# Single changes in a nanobody directed at holo-[acyl-carrier-protein] synthase

The target, a holo-[acyl-carrier-protein] synthase from Micrococcales: MIRGIGIDVVNIERFAETIRRTPALVGRLFTAKESEGLTARSLAARFAAKEALAKALGAPGGLAWHDAVIEGGRGEPPVIRLTGTCADRAAQLGATRWHVSLTHDEPVAQAVVILEG

The starting nanobody: QVQLVESGGGSVQAGGSLRLSCAASGNTVSNYNMGWFRQAPGKEREGVAALLTSGGGTYYADSVKGRFTVSLDNAKNTVYLQMNSLKPEDTALYYCAAARGSGWLPLMEEPFIDYWGQGTQVTVSA

This is the structural model for those sequences.
């Protein structure tokens, strides 16, 4: 049963300018492992995924950015690993599995998240 | 290109209420995620409340949860912050903020804010 759906769209250049202006933001949004070696385009798509996840979780307060980690994407479908605040909220909604899909086509990156349980 | 003008600030005794307004021009508020920040004397500016106009959700800082309500009037292109049960620690300069295209989480992060209002002062006396 679907427990939540979220979608988000991010303007790639606006995101890139934001993190260039405030480089510390990358570490606030992503773990070091998560952001290592990624382009601004890839980071924008992963940011969209975290936003889509938050919407799928019902947009609660108190979610931590590092509690939703995006992995994969080198010829493999990306996955979201939930811990802490995000995992607790997913459990409250009865979600036991989650799916993410990412895409980009200039000027935007998009993500969708589906929660199942 | 978007201009935000706050109003409704003033002085009120503890326990009182105020409603802040944020009138937008240059674009419709429904195209943005809208938020309220405040800065008390000697403190960093902090996020207070946020409204996802594209997603429908609202957010509140723990210190105001249950007392403050953010709302939207599309016809007037205006966002409101209803502040009830005010306390002296709510004394601050209150800012309206708008962020394009993102979800609600970035409204609590100043670097994602695209447009700021000038601020309106709220003073709550004991």
């Amino acid at each position: 049963m679907i427990r939540g759906i979220g979608i988000d769209v991010v303007n790639i250049e606006r995101f890139a300018e934001t993190i260039r202006r405030t480089p510390a933001l990358v570490g606030r949004l992503f773990t070091a492992k998560e952001s290592e070696g990624l382009t601004a385009r890839s980071l924008a798509a992963r940011f969209a995924a975290k936003e889509a996840l938050a919407k799928a979780l019902g947009a609660p307060g108190g979610l931590a950015w590092h509690d939703a980690v995006i992995e994969g994407g080198r010829g493999e479908p990306p996955v979201i690993r939930l811990t802490g605040t995000c995992a607790d909220r997913a459990a409250q909604l009865g979600a036991t599995r989650w799916h993410v899909s990412l895409t980009h086509d200039e000027p935007v990156a998009q993500a969708v998240v589906i929660l199942e349980g | 290109q978007v201009q935000l003008v706050e109003s409704g600030g003033g002085s009120v005794q503890a326990g009182g209420s105020l409603r802040l307004s944020c009138a937008a021009s240059g674009n419709t508020v429904s195209n943005y995620n809208m938020g309220w920040f405040r800065q008390a004397p000697g403190k960093e500016r902090e996020g207070v409340a946020a409204l996802l106009t594209s997603g429908g959700g609202t957010y509140y800082a723990d210190s105001v949860k249950g007392r403050f309500t953010v709302s939207l009037d599309n016809a007037k292109n205006t966002v409101y912050l209803q502040m009830n049960s005010l306390k002296p620690e709510d004394t601050a300069l209150y800012y309206c903020a708008a962020a394009r295209g993102s979800g609600w989480l970035p409204l609590m992060e100043e670097p994602f804010i695209d447009y700021w209002g000038q601020g309106t002062q709220v003073t709550v006396s004991a």

The target site combined an oily helical surface (Phe15, Leu25, Leu29, Phe47), charged residues (Asp8, Arg14, Arg28, Glu51, Lys55), and a loop from Ala59 to Leu63, with Trp65 nearby. Nanobody residues are numbered sequentially along the chain.

All structures and outcomes were computed, and none was measured in an experiment. Each design carried one change from the reference, the best design up to that point. The first reference was the starting nanobody, which could not be placed reliably on the target.

## Design 1: phenylalanine 112 to tryptophan

Phe112, in the nanobody's CDR3 loop, had no dependable contacts. With tryptophan, the binder was predicted to bind more weakly than the reference. Its placement remained uncertain, so contacts could not explain the loss.

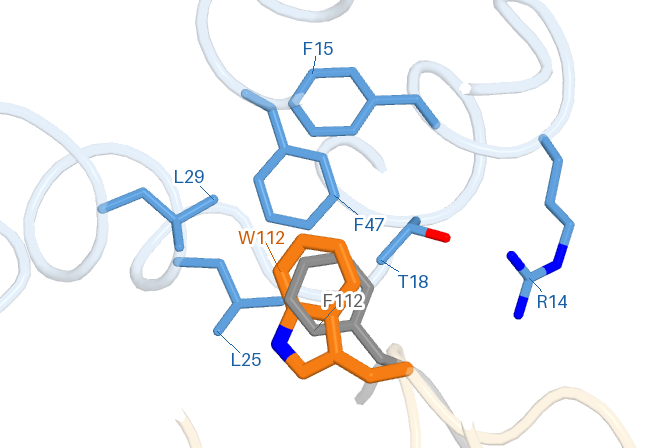
Phenylalanine 112 to tryptophan near target Phe15, Leu25 and Phe47, with the old side chain gray, the new one orange and target residues blue. Throughout, dashed lines are the polar contacts of just the one model drawn; some don't hold up in repeat predictions, and the text doesn't count them.

## Design 2: phenylalanine 112 to valine

The same ring was exchanged for a small branched side chain. The variant's predicted grip was looser than before, and again no reliable binding arrangement emerged.

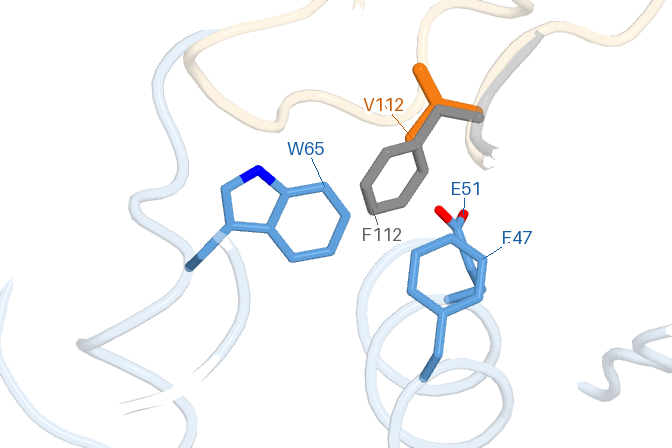
Phenylalanine 112 to valine near target Phe47, Glu51 and Trp65, with the old binder overlaid on the new pose.

## Design 3: leucine 52 to tryptophan

Leu52, in CDR2, had no established partner. With tryptophan, predicted interaction with the target was essentially unaffected, and the complex stayed ill-defined.

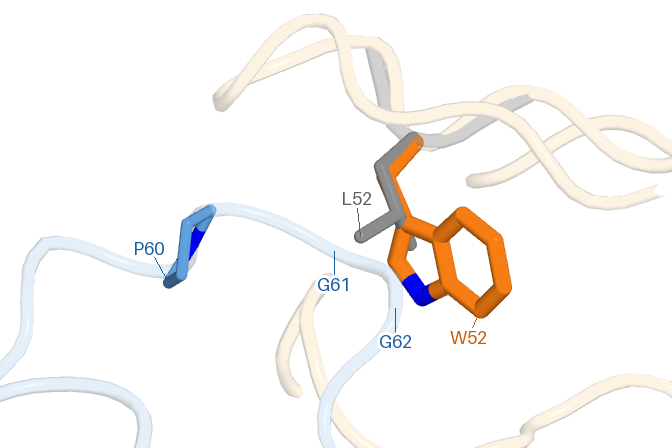
Leucine 52 to tryptophan near target Pro60, Gly61 and Gly62, with the old binder overlaid on the new pose.

## Design 4: tyrosine 59 to valine

The contacts of the binder's Tyr59, also in CDR2, were likewise unknown. The valine variant was predicted to bind about as strongly as the reference. With neither reliably placed, this said little about tyrosine's value in a settled interface.

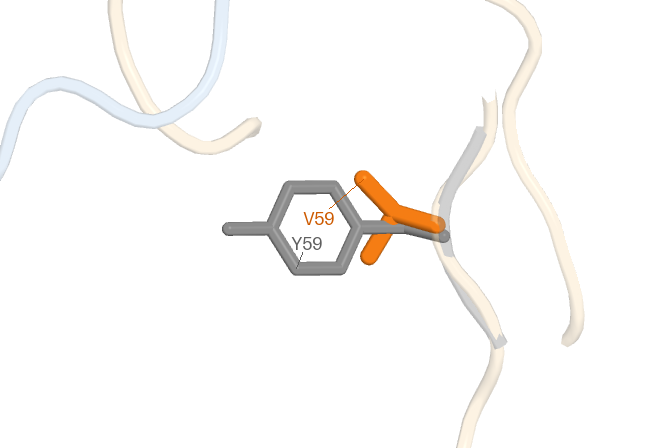
Tyrosine 59 to valine, with the old binder overlaid on the new pose and no target residue near enough to draw.

## Design 5: proline 106 to serine

Pro106, in CDR3, had no assignable contacts. The serine variant's predicted grip was far tighter, and it became the reference.

The nanobody now had a well-defined position. Ser106 lay against target Phe47 and hydrogen-bonded to target Glu51 through both backbone and side chain. Proline has neither a backbone NH nor a hydroxyl to offer a carboxylate, so serine probably supplied an anchor, and may also have relaxed the loop.

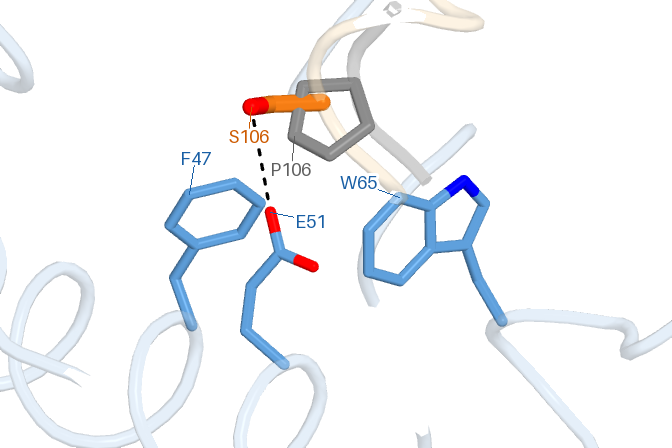
Proline 106 to serine beside target Phe47, Glu51 and Trp65.

## Design 6: serine 102 to phenylalanine

Ser102, in CDR3, hydrogen-bonded to target Asp8 and the backbone of Val9, while its own backbone bonded to target Lys55. With phenylalanine, interaction was predicted to be strongly disfavored. The defined placement was lost, plausibly because a bulky ring could not replace a small hydroxyl among polar partners.

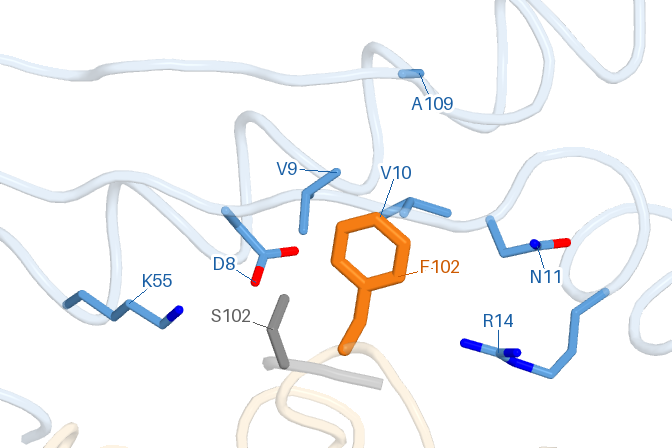
Serine 102 to phenylalanine near target Asp8, Val9 and Lys55, with the variant overlaid on the earlier pose.

## Design 7: glycine 103 to tyrosine

Gly103, in CDR3, made a backbone hydrogen bond to target Asp8. The tyrosine variant was predicted to bind more weakly than the reference.

Tyr103 rested on target Val10, Arg14 and Phe47 and hydrogen-bonded to Arg14, which also gained a salt bridge from binder Asp114. However, the Asp8 bond disappeared, as did the Ser106 side-chain bond to target Glu51. The new contacts apparently did not repay those losses.

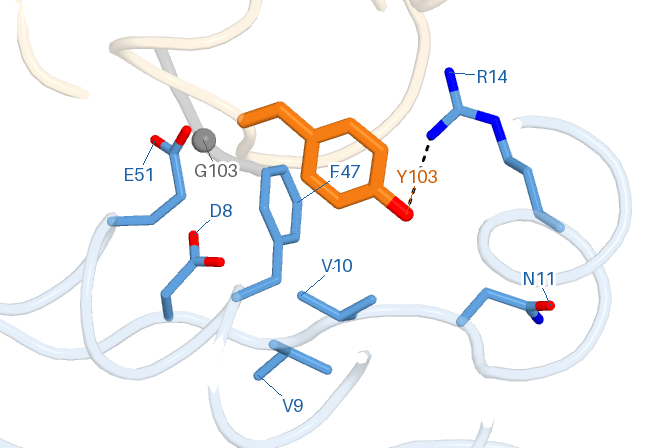
Glycine 103 to tyrosine among target Asp8, Val10, Arg14 and Phe47.

## Design 8: tryptophan 104 to valine

Trp104, in CDR3, lay against target Ala54 and Ala59, and its backbone bonded to target Glu51. The valine variant's modelled grip was tighter, and it became the reference, retaining Ser106.

Val104 kept the Glu51 bond and the Ala59 contact but gave up Ala54. Contacts alone did not explain the gain; perhaps the smaller side chain fitted with less strain.

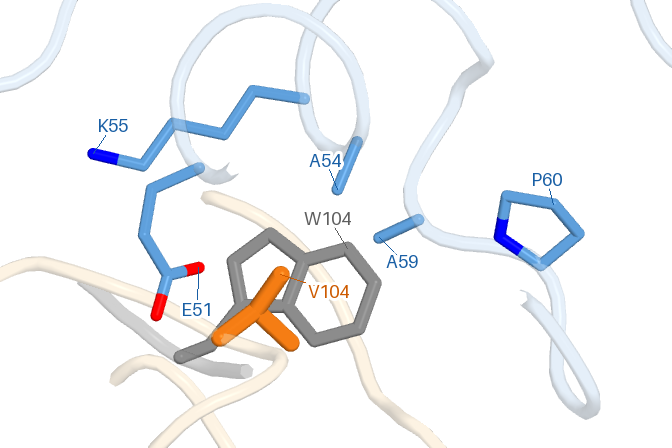
Tryptophan 104 to valine beside target Glu51, Ala54 and Ala59.

## Design 9: glycine 103 to isoleucine

The binder's Gly103 still bonded through its backbone to target Asp8. With isoleucine, predicted interaction was strongly disfavored.

Ile103 only grazed target Asp8 and Glu51, and binder Ser102 lost its bond to target Val9, although the salt bridge from Asp114 to target Arg14 reappeared. Both replacements had broken the Asp8 bond, suggesting that this spot needed glycine's small size or backbone freedom.

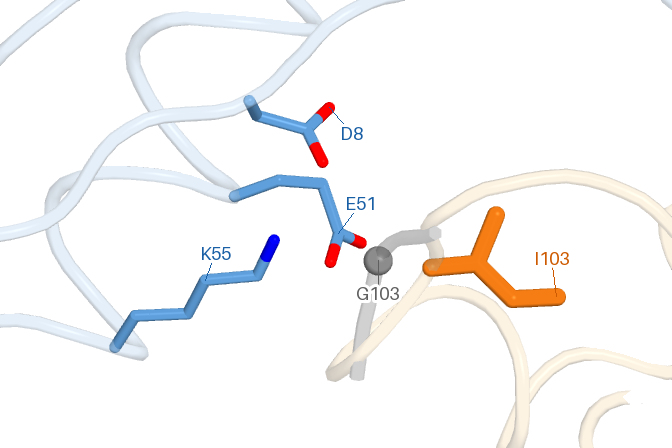
Glycine 103 to isoleucine near target Asp8, Glu51 and Lys55.

## Design 10: glycine 101 to tyrosine

Gly101, in CDR3, just brushed target Arg14. The tyrosine variant was predicted to bind about as strongly as the reference and was not retained.

Tyr101 pressed against target Arg14, Phe15 and Phe47, hydrogen-bonding to Thr18 and the backbones of Arg14 and Phe15. Meanwhile, binder Gly103 lost its bond to target Asp8, and binder Glu109 its packing against target Trp65. Gains and losses seemed to cancel.

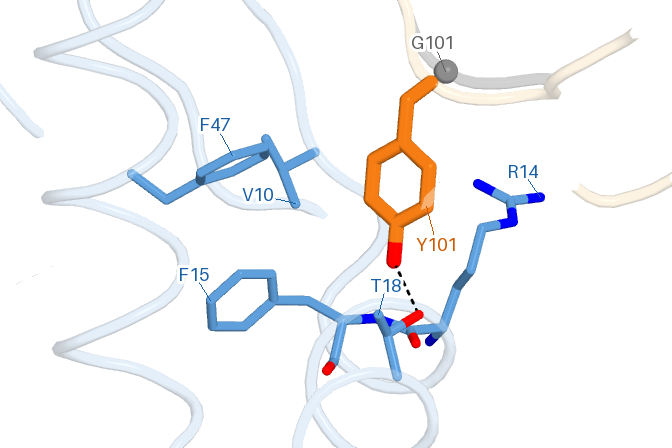
Glycine 101 to tyrosine beside target Arg14, Phe15, Thr18 and Phe47.

## Design 11: serine 102 to phenylalanine

This change was repeated with Val104 present, where Ser102 still bonded to target Asp8, Val9 and Lys55. The predicted grip was far looser than before.

This time the ring settled against target Arg14, Phe15 and Phe47. Serine's bonds vanished, along with those from binder Gly103 to target Asp8 and the Ser106 side chain to target Glu51. New packing was apparently a poor substitute for this polar network.

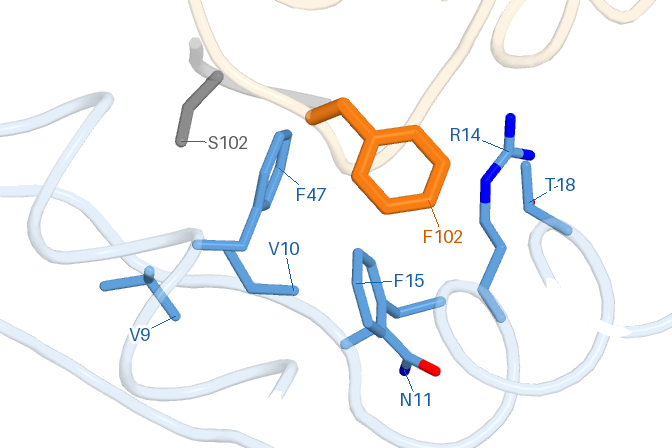
Serine 102 to phenylalanine beside target Arg14, Phe15 and Phe47.

## Design 12: phenylalanine 112 to glutamate

The binder's Phe112 now nestled among target Phe15, Thr18, Leu25, Leu29 and Phe47. With glutamate, interaction was predicted to be strongly disfavored. No reliable placement survived, consistent with losing the ring and presenting a charge to an oily patch.

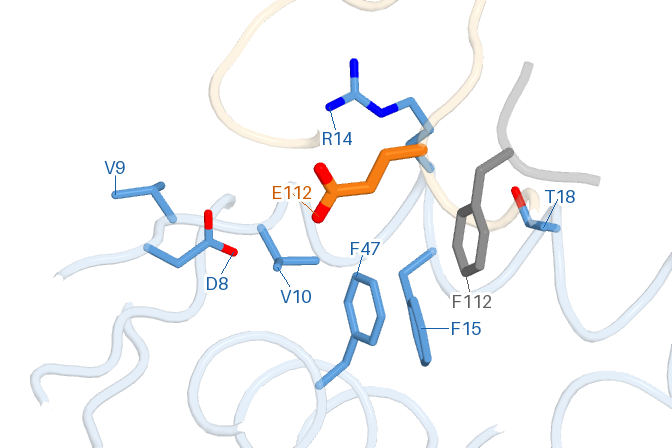
Phenylalanine 112 to glutamate near target Phe15, Thr18 and Phe47.

## Design 13: glycine 57 to isoleucine

Gly57, in CDR2, made no persistent contact with the target. The isoleucine variant was predicted to bind more strongly and became the reference, retaining Val104 and Ser106.

Ile57 only skimmed target Lys55 and Ala59. Lys65 of the nanobody framework gained a hydrogen bond to the backbone of target Pro60, while Val104 left target Ala59. The benefit may therefore have come indirectly, from a shift against the target loop.

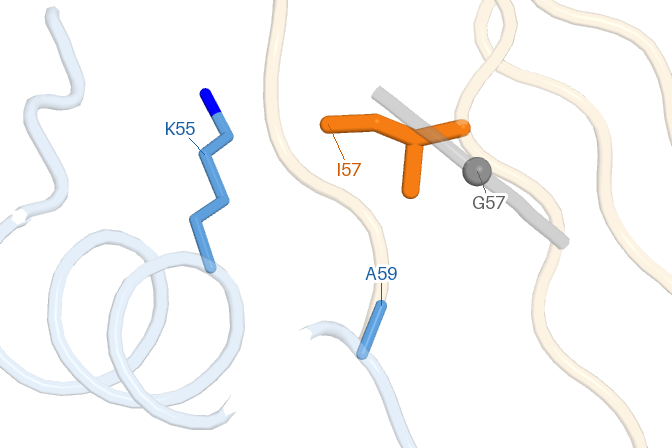
Glycine 57 to isoleucine near target Lys55 and Ala59.

## Design 14: phenylalanine 112 to leucine

Phe112 still covered the target patch of Phe15, Thr18, Leu25, Leu29 and Phe47. The leucine variant's predicted grip was looser. Leu112 reached only target Leu25 and Phe47, suggesting that it had suitable chemistry but too little surface.

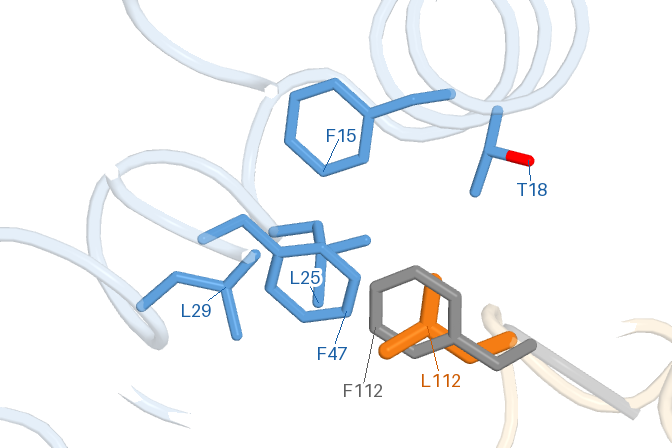
Phenylalanine 112 to leucine among target Phe15, Leu25, Leu29 and Phe47.

## Design 15: leucine 105 to asparagine

Leu105, in CDR3, fitted against target Glu51, Ala54, Leu63 and Trp65, with a backbone bond to Glu51. With asparagine, predicted interaction was disfavored.

Asn105 kept that bond and added one to the backbone of target Leu63, but packed only against Trp65. Binder Val104 gained contacts, while binder Tyr59 and Gly103 lost bonds to target Leu63 and Asp8, respectively. A polar amide probably filled this largely nonpolar space less well.

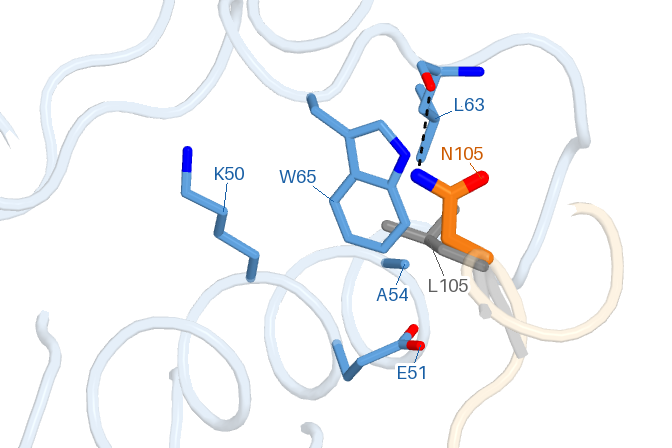
Leucine 105 to asparagine among target Glu51, Ala54, Leu63 and Trp65.

## Design 16: phenylalanine 112 to serine

The ring on the target's oily patch was exchanged for a small polar side chain. This binder was predicted to bind far more weakly than the reference. Its placement became uncertain, presumably because serine left the patch uncovered.

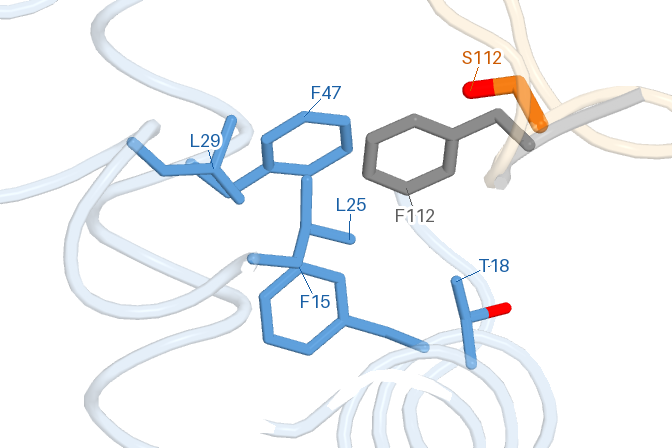
Phenylalanine 112 to serine near target Phe15, Leu25 and Phe47, with the variant overlaid on the earlier pose.

## Design 17: glycine 101 to leucine

The binder's Gly101 again made only glancing contact with target Arg14. The leucine variant's predicted grip was looser.

Leu101 found no lasting partner. Binder Tyr60 and Leu105 gained contacts with target Gly62 and Lys50, respectively, but Gly103 lost its bond to target Asp8. Leucine seemed to pay a cost similar to tyrosine's without the compensating contacts.

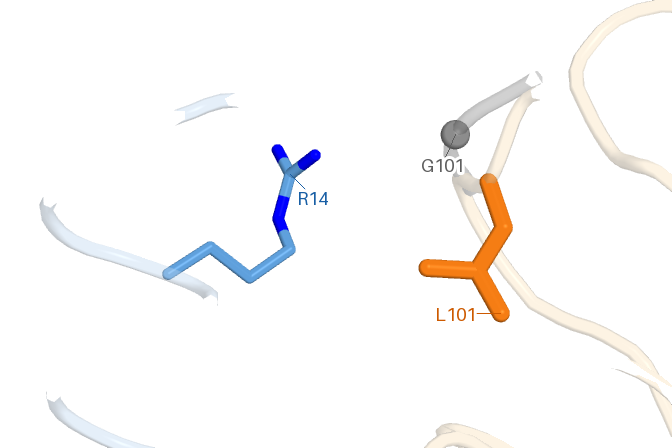
Glycine 101 to leucine near target Arg14.

## What the target wants from a binder

Design 13 was the best overall, with far stronger predicted binding than the start. It combined proline 106 to serine, tryptophan 104 to valine and glycine 57 to isoleucine.

Its sequence: QVQLVESGGGSVQAGGSLRLSCAASGNTVSNYNMGWFRQAPGKEREGVAALLTSGGITYYADSVKGRFTVSLDNAKNTVYLQMNSLKPEDTALYYCAAARGSGVLSLMEEPFIDYWGQGTQVTVSA

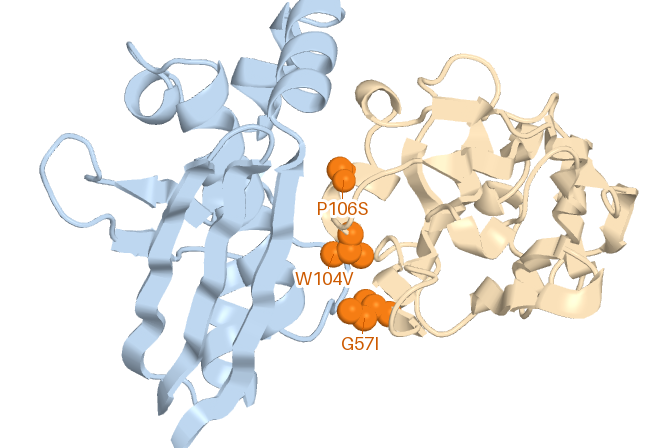
The final complex, with the target pale blue, the binder pale orange and the changed side chains as orange spheres.

The predictions favored a compact CDR3 stretch rich in hydrogen bonds. Binder Ser102 and Gly103 engaged target Asp8, while the backbones of residues 104 to 106 and the Ser106 hydroxyl engaged target Glu51. Valine suited position 104 better than tryptophan. Nonpolar side chains belonged at 105, where leucine met target Leu63 and Trp65, and at 112, where phenylalanine covered the helical patch and outperformed every replacement tried.

At the edges, isoleucine was preferred to glycine at binder position 57. Binder Tyr59 and Lys65 held the target loop, Glu109 formed a salt bridge with target Arg28, and Pro111 touched target Thr22 and Leu25, although no change in a settled interface tested these four residues.

The predictions argued against proline at 106, bulk at 102 or 103, leucine at 101, and polar replacements at 105 or 112. Added contacts brought no predicted gain when they cost the hydrogen bonds to target Asp8 or Glu51.